A histidine stands out from a helix of the acylphosphatase from Methanomicrobiales, beside the edge of a β-sheet. That helix and sheet form the site addressed here by an antibody Fv. Nothing has been tested in an assay: the structures and all effects on binding are a model's predictions.

Target: MERITAIARGRVQGVGYRHFVETCARATGVHGYVKNLPDGSVEMVAESSPASLSDFIRYAHARDNPGIHVEQIDVSPGPATGEYRGFRVEW

Starting antibody: VH: EVQLVESGGGLVQPGGSLRLSCAASGFTLSSRFIHWVRQAPGKGLEWVARIIPGSGNTRYADSVKGRFTISADTSKNTAYLQMNSLRAEDTAVYYCAKFADVDFNPSLGVWGQGTLVTVSS VL: DIQMTQSPSSLSASVGDRVTITCRASQDLSLLDFIFLAWYQQKPGKAPKLLIYWADKLQSGVPSRFSGSGSGTDFTLTISSLQPEDFATYYCQQQVRFPYTFGQGTKVEIK

Modelled complex:
Amino acid sequence: MERITAIARGRVQGVGYRHFVETCARATGVHGYVKNLPDGSVEMVAESSPASLSDFIRYAHARDNPGIHVEQIDVSPGPATGEYRGFRVEW
Amino acid sequence: EVQLVESGGGLVQPGGSLRLSCAASGFTLSSRFIHWVRQAPGKGLEWVARIIPGSGNTRYADSVKGRFTISADTSKNTAYLQMNSLRAEDTAVYYCAKFADVDFNPSLGVWGQGTLVTVSS
Amino acid sequence: DIQMTQSPSSLSASVGDRVTITCRASQDLSLLDFIFLAWYQQKPGKAPKLLIYWADKLQSGVPSRFSGSGSGTDFTLTISSLQPEDFATYYCQQQVRFPYTFGQGTKVEIK
């Protein structure tokens, strides 16, 4: 099990992105959270197998979603803690 | 342009404290990963700490955990490294750095010029 | 922690030489379909400069004489034709697991 901390920048708040990310997480079996940051970016934390994380973060770029525009995703890998039991949208 | 500028280095006695600053320009600090990396004279690079200023998410090297605190003031676009209980082995040039602007790339693409901290009796 | 071991610790070379530096990690550096290994150049009195990311991808603005290769745990930085401005110390770094460790460095000196 691995963990990533990621920041998405672009037109990602007020456009349904957090709910889209939640959908990606459920489809890939990823646990963690997604939340808005005060500067208009979105923070994500995800824990799963390496393969599931790869699928999750690739889908989180939302390339096929015309309402969302992700300009860049920064990622910082790290060890999983196992602290998450599902995937939450935080407000 | 995108820049990071460190300040606050100097001479301090063992057991003393010092606060380093990393002022950012050309980008918004709050949604970036900001790192401190140090280099003892004539030695290699050692990662020290990281913060995401907008969320306060932090990580530390074991060698500084409990003694150093990384923080940020997003209204000043500045990150900080508070160094307490300093030891001679903390003598180093301290750099702040951020990720390159490439998707999924945690490599340090932007570095400050560094600030020297000398811990000596 | 992931140990990063560079070889050689130093080398002497002439302008125009092909220079090869190796980096060995104590663990596989692959994650998210990327290899989280970077190479940096550092000249005396200056901050490090990113050369290579993802093991083999050239950073913007870096001359094409620099290249990276490798996978798993074994990585190589190559300078195809050494130039006067390439005399520096080179570091590899892993970015797959905290603490993000660097190799001990390889100093490239003029012969």

Heavy-chain residues carry the prefix H:, light-chain residues L:, and target residues none. Numbering runs sequentially along each chain rather than following an antibody scheme. Each step mutates the current lead, initially the starting antibody, and is compared with it.

## Step 1: CDR-H3 and CDR-L3

What happens with H:Phe104→Tyr, H:Pro106→Gln and L:Arg97→Lys? The design ranks far worse. Originally, H:Phe104 lies against Ile57, His61, Ile73 and Val75, H:Pro106 meets Pro77, and L:Arg97 forms a salt bridge with Glu2. The variant cannot be placed reliably on the target, so its contacts offer no way to assign blame.

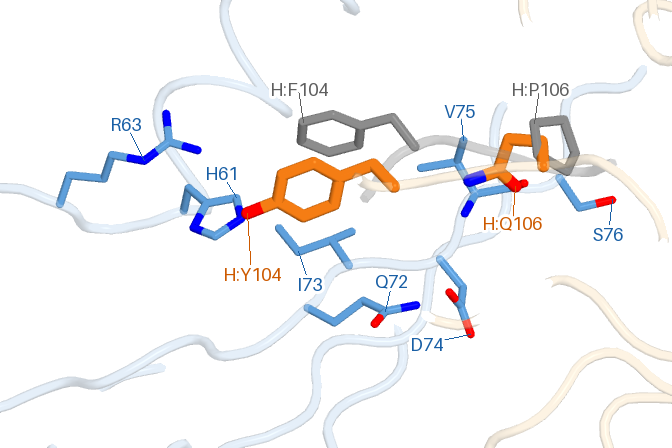
H:Phe104→Tyr and H:Pro106→Gln, overlaid on the earlier pose near His61, Ile73 and Val75, with old side chains gray, new ones orange and target residues blue. These views use one predicted model apiece and draw its polar contacts as dashes; the text counts only contacts that most of the models share.

## Step 2: CDR-H1, CDR-L1 and CDR-L3

How do H:Arg32→Tyr, L:Asp33→Ser and L:Tyr100→Phe fare? They rank far worse, and the binding position is uncertain. The mutations remove a like charge beside Arg9, but also the carboxylate that pairs with Arg58 and the hydroxyl that can bond to Ser76 and the Pro77 backbone. Those losses may outweigh any relief.

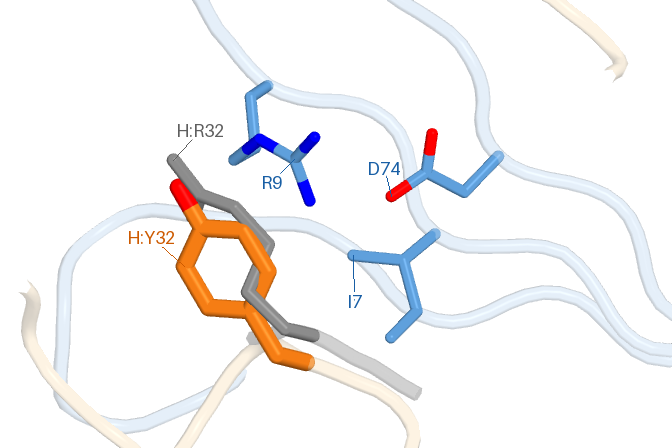
H:Arg32→Tyr with Ile7, Arg9 and Asp74.

## Step 3: CDR-H3

What does H:Asp101→Asn do alone? It ranks worse. The aspartate only grazes Arg9 and Gln72, while the asparagine gains a hydrogen bond to Gln72. That gain does not explain the result, though losing a negative charge near Arg9 may matter in this design.

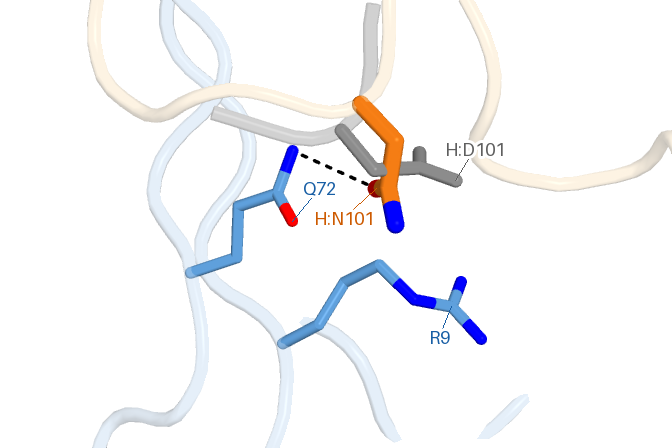
H:Asp101→Asn with Arg9 and Gln72.

## Step 4: CDR-H3 and CDR-L1

What comes of H:Phe104→Leu, L:Leu31→Phe and L:Phe34→Lys? This variant ranks far better and becomes the current lead. H:Leu104 gives up Ile57 but keeps His61, Ile73 and Val75, along with the backbone hydrogen bond to Ile73. L:Phe31 adds contacts with Ile4 and Leu53, while neither residue at L:34 steadily touches the target. Leucine may fit between helix and strand more comfortably than a ring, but no mutation is isolated here.

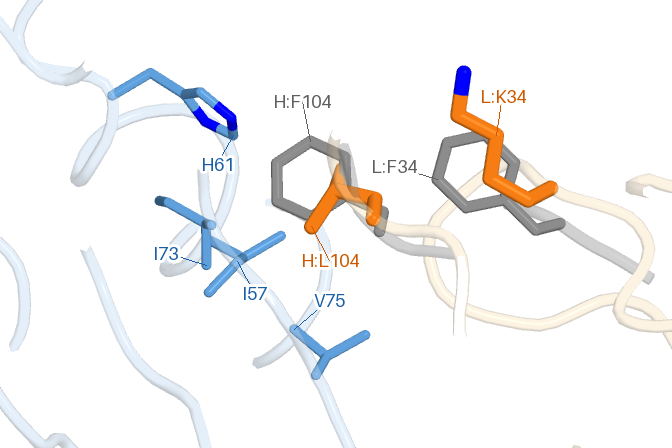
H:Phe104→Leu and L:Phe34→Lys, with Ile57, His61, Ile73 and Val75.

## Step 5: CDR-H3 and CDR-L1

What if H:Asp101→Asn joins the reversals H:Leu104→Phe and L:Phe31→Leu? The result ranks far worse. H:Phe104 regains Ile57, L:Leu31 loses Ile4 and Leu53, and H:Asn101 again bonds to Gln72. Nearby, H:Asp103 no longer rests against His61. L:Lys34 is still present, so it cannot sustain the earlier gain in this combination.

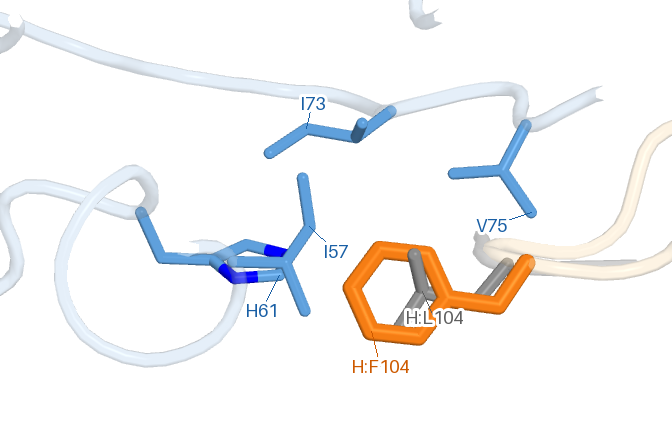
H:Leu104→Phe with Ile57, His61, Ile73 and Val75.

## Step 6: CDR-L1

And L:Phe31→Leu by itself? It ranks better and is carried forward. Leucine keeps Ile4 and Pro77 while releasing Glu2, Pro50 and Leu53. Elsewhere H:Phe33 reaches Val75, H:Ile52 reaches Glu43 and L:Arg97 reaches Pro79, so the smaller side chain may let the whole Fv settle. This suggests that the gain in step 4 comes from H:Leu104, L:Lys34 or both.

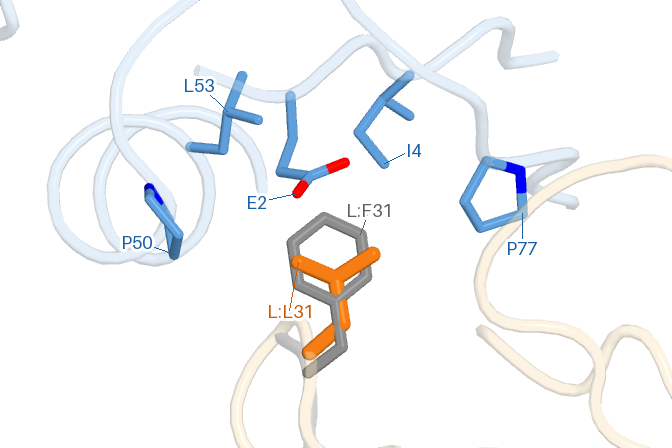
L:Phe31→Leu with Glu2, Ile4, Pro50, Leu53 and Pro77.

## Step 7: CDR-L1

Where does L:Leu32→Arg leave the design? It ranks far worse. Leucine sits in a hydrophobic patch formed by Ile4, Leu53, Ile57 and Val75. Arginine leaves that patch, bonding to the Ala51 backbone and forming a salt bridge with Asp55, and some heavy-chain contacts disappear too. The new polar bonds apparently cannot repay the lost nonpolar packing.

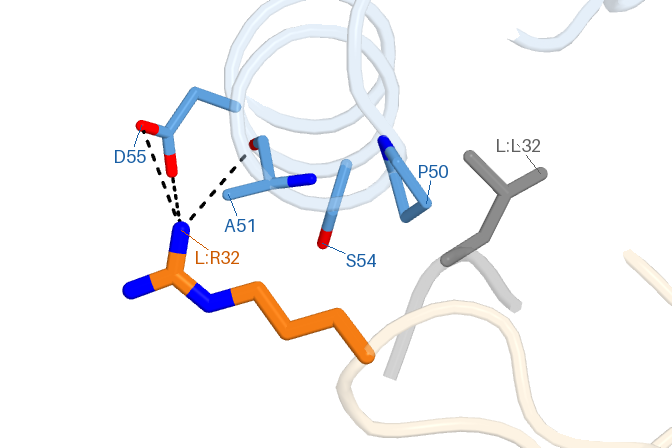
L:Leu32→Arg, with the old binder overlaid on the new pose near Ala51, Ser54 and Asp55.

## Step 8: CDR-H3 and CDR-L3

What is the effect of H:Phe99→His and L:Phe98→Glu? The pair ranks better, and both mutations enter the current lead. H:Phe99 merely lies against Asp74 and Val75, whereas histidine hydrogen-bonds to Asp74. L:Glu98 trades the ring's contacts with Gly78 and Pro79 for a salt bridge with Arg3. Polar side chains plausibly suit these charged strand residues, although the credit cannot be divided.

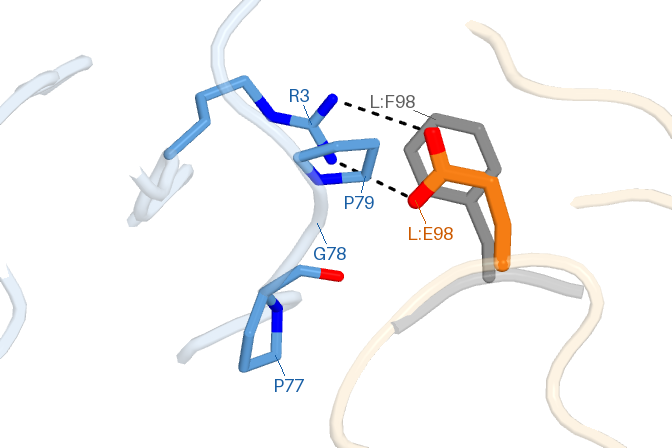
L:Phe98→Glu with Arg3, Pro77, Gly78 and Pro79.

## Step 9: CDR-H3 and CDR-L3

How does H:Asp101→Asn fare alongside L:Glu98→Asp? The ranking is about the same, so the current lead stays. H:Asp101 by now forms a salt bridge with Arg9, which asparagine loses. The shorter L:Asp98 loses Arg3 but makes a backbone hydrogen bond with Pro77. New contacts around Ser76 and Pro77 may compensate, and neither salt bridge appears indispensable.

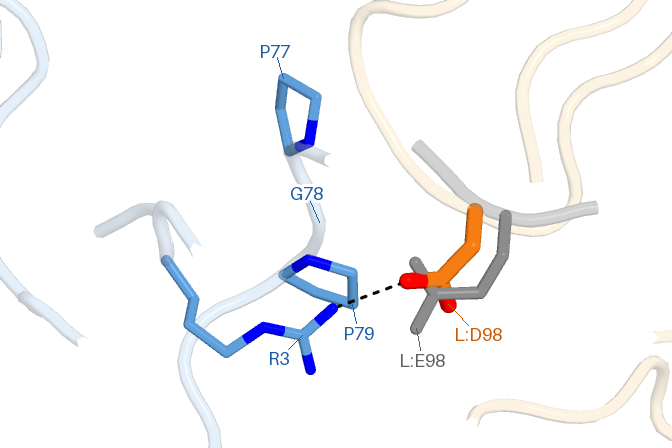
L:Glu98→Asp with Arg3, Pro77, Gly78 and Pro79.

## Step 10: CDR-H1 and CDR-L1

What follows from H:Ser30→Glu and L:Asp33→Gln? The design ranks about level with the current lead. Glutamate adds contact with Pro38 but brings a like charge close to Asp39 in the same target loop. Glutamine loses the hydrogen bond to Ser54 and only brushes that residue. Either these effects are small or they cancel.

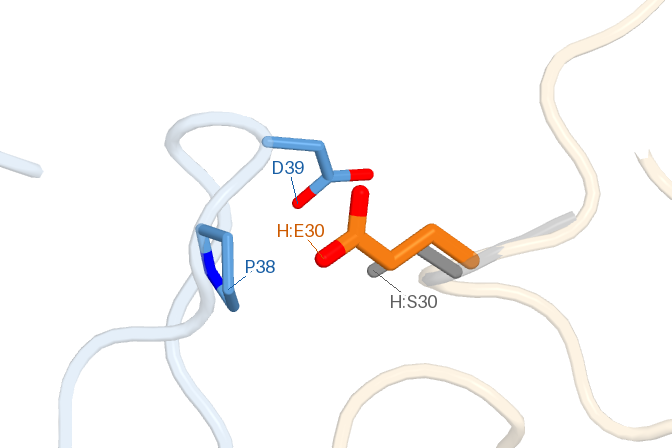
H:Ser30→Glu with Pro38 and Asp39.

## Step 11: CDR-L1

What about L:Phe36→Tyr? The ranking hardly moves. Both rings rest on Pro77, as aromatic side chains often do with proline, and the added hydroxyl finds no target partner.

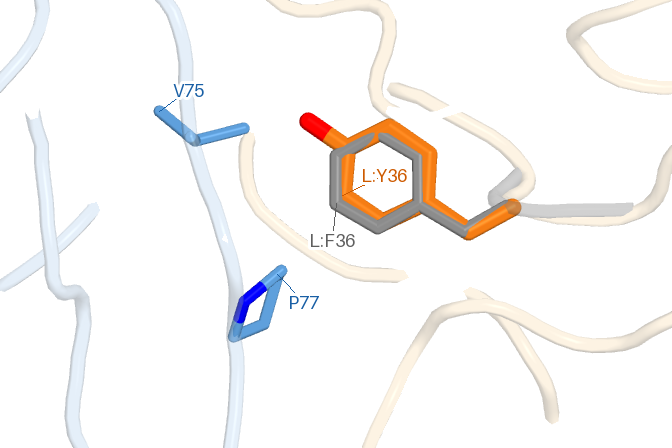
L:Phe36→Tyr with Val75 and Pro77.

## Step 12: CDR-L1 and CDR-L3

How do L:Asp33→Phe and L:Val96→Asn compare? They rank about the same. Phenylalanine leans against Ser54 instead of bonding to it, and L:Asn96 loses valine's backbone hydrogen bond with Gly78. The backbone of neighboring L:Leu32 picks up a bond to Ser54, which may offset the losses.

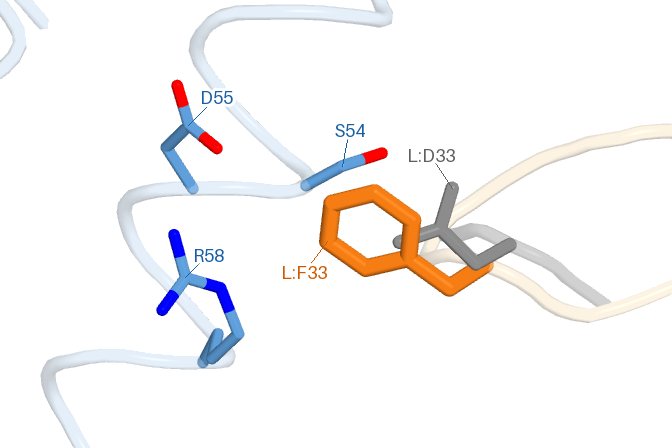
L:Asp33→Phe with Ser54, Asp55 and Arg58.

## Step 13: CDR-H2 and CDR-L3

What do H:Ser55→Gln and L:Arg97→Lys bring? The ranking is essentially unchanged. Glutamine exchanges serine's hydrogen bond to Glu43 for contact with Leu37. Lysine stays against Gly78 and Pro79 but loses the salt bridge with Glu2. Meanwhile L:Asp33 pairs with Arg58, so the polar contacts seem able to rearrange at little net cost.

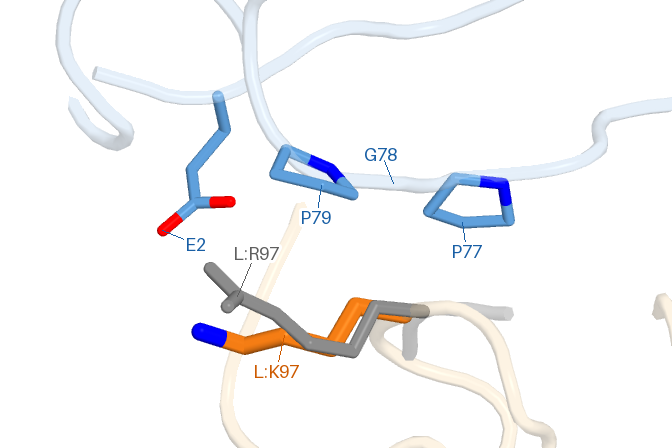
L:Arg97→Lys with Glu2, Pro77, Gly78 and Pro79.

## Step 14: CDR-H3 and CDR-L3

What happens with H:Ala100→Lys, H:Leu104→Tyr and L:Tyr100→Ile? The combination ranks worse. Like alanine, H:Lys100 only skims Gln72. H:Tyr104 keeps leucine's contacts, adds Val75 and hydrogen-bonds to His61, but H:Asp103 loses its packing against that histidine. L:Ile100 drops the bonds to Ser76 and the Pro77 backbone, and H:Arg50 also releases Ser76. Either the lost bonds or the bulkier ring could be responsible.

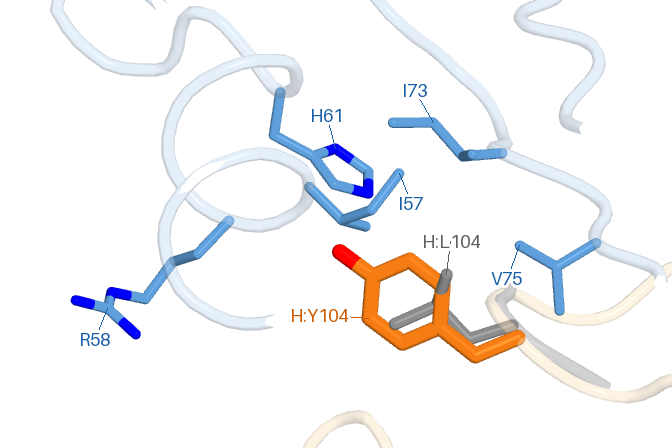
H:Leu104→Tyr with Ile57, Arg58, His61, Ile73 and Val75.

## Step 15: CDR-L3

What does L:Arg97→Asn do on its own? It ranks on a par with the current lead. Asparagine retains Gly78 and Pro79 while giving up the salt bridge with Glu2. As this is the only mutation, it suggests more directly than step 13 that the bridge adds little to predicted binding.

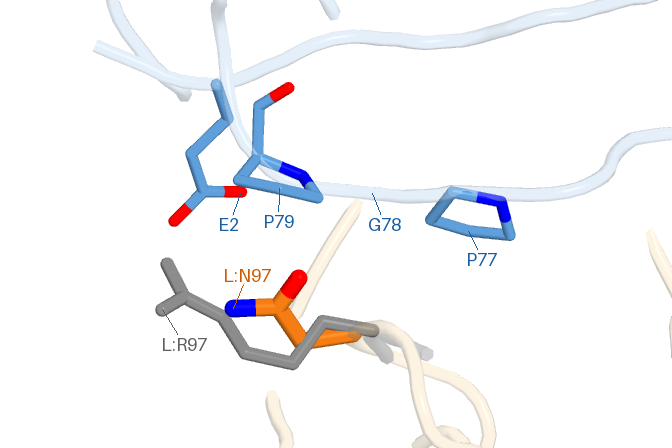
L:Arg97→Asn with Glu2, Pro77, Gly78 and Pro79.

## Step 16: CDR-H2 and CDR-L1

How do H:Ile52→Asp and L:Leu32→Phe turn out? Together they rank worse. Aspartate still touches Ile7 but puts a negative charge beside Glu43. Phenylalanine remains in the hydrophobic patch yet trades Val75 for Ser54, while L:Leu31 loses Ile4 and Pro50. Charge repulsion and crowding of the loop are both plausible causes.

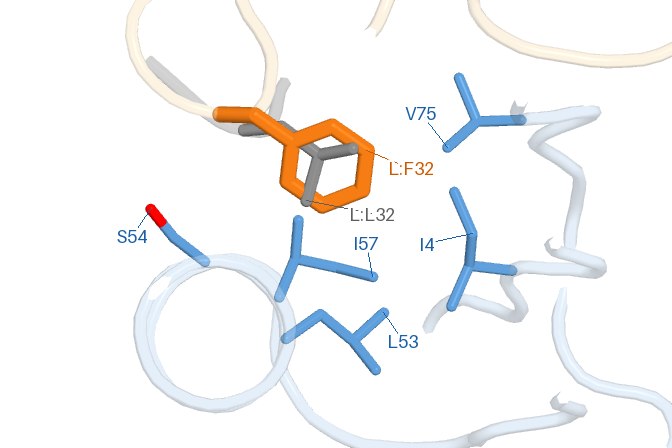
L:Leu32→Phe with Ile4, Leu53, Ser54, Ile57 and Val75.

## Step 17: CDR-H2 and CDR-H3

What results from H:Ser55→Glu and H:Val102→Ile? The design ranks much as before. Glutamate gains a salt bridge with Lys35 but replaces the hydrogen bond to Glu43 with a like-charge contact, and the effects may cancel. Both valine and isoleucine at H:102 barely reach Gln72.

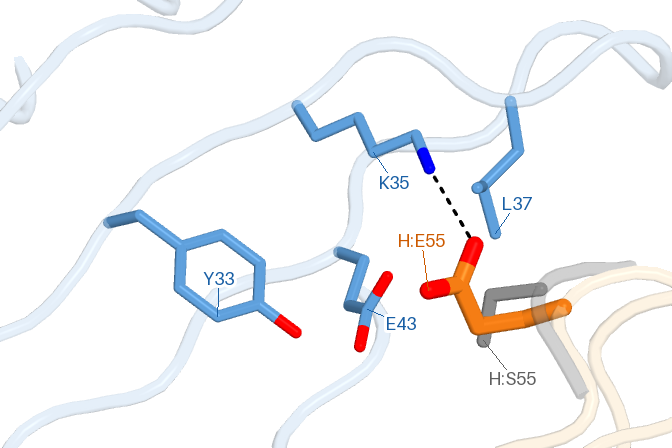
H:Ser55→Glu with Tyr33, Lys35, Leu37 and Glu43.

## Step 18: CDR-H1 and CDR-L1

What comes of H:Phe33→Pro and L:Leu31→Met? The ranking stays about the same. H:Phe33 spans Thr5, Ile7, Asp74, Val75 and Ser76, whereas proline touches only Asp74. Methionine keeps Ile4 and Pro77 and swaps Pro50 for Glu2. H:Ile52 takes over contact with Thr5, but the contacts do not fully explain why losing the ring costs so little.

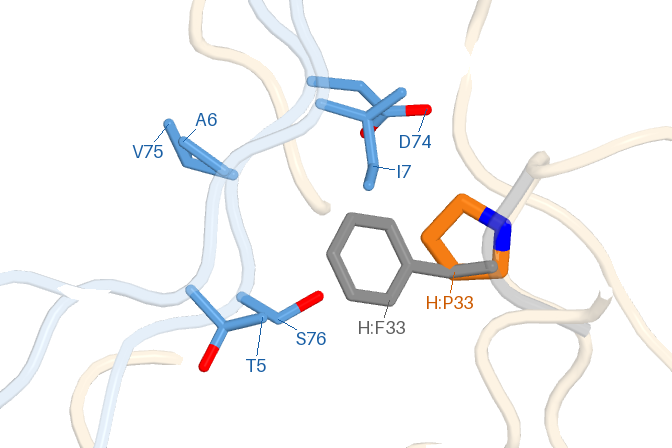
H:Phe33→Pro with Thr5, Ile7, Asp74, Val75 and Ser76.

## What this target wants

The best design overall is the one from step 8. It ranks far better than the start, has a confidently predicted interface, and carries H:Phe99→His, H:Phe104→Leu, L:Phe34→Lys and L:Phe98→Glu.

Final antibody: VH: EVQLVESGGGLVQPGGSLRLSCAASGFTLSSRFIHWVRQAPGKGLEWVARIIPGSGNTRYADSVKGRFTISADTSKNTAYLQMNSLRAEDTAVYYCAKHADVDLNPSLGVWGQGTLVTVSS VL: DIQMTQSPSSLSASVGDRVTITCRASQDLSLLDKIFLAWYQQKPGKAPKLLIYWADKLQSGVPSRFSGSGSGTDFTLTISSLQPEDFATYYCQQQVREPYTFGQGTKVEIK

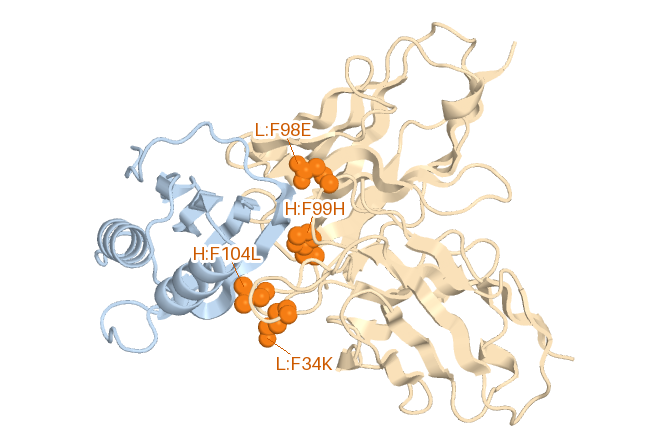
The final complex, with the target pale blue, the binder pale orange and side chains that differ from the start as orange spheres.

The predictions favor medium-sized aliphatic side chains where the target's helix meets its sheet. L:Leu32 fills the patch of Ile4, Leu53, Ile57 and Val75, and L:Leu31 covers Ile4 and Pro77. H:Leu104 lies against Ile57, His61 and Ile73 while its backbone pairs with the strand. Its gain is never separated from that of L:Lys34, which makes no steady target contact.

Along the sheet, they favor matched polar partners: H:His99 for Asp74 and L:Glu98 for Arg3, supported as a pair. L:Tyr100, bonding to Ser76 and the Pro77 backbone, looks worth keeping, though it is only ever replaced alongside other mutations. H:Asp101 is the safer choice near Arg9. There appears to be more freedom at H:30, H:55, L:33 and L:97, and L:36 accepts either phenylalanine or tyrosine.

The predictions argue most clearly against arginine at L:32 and phenylalanine at L:31. With less certainty, they disfavor aromatic rings at H:104 and L:32, and an acid at H:52 beside Glu43. On this surface, an extra contact or salt bridge does not by itself improve predicted binding.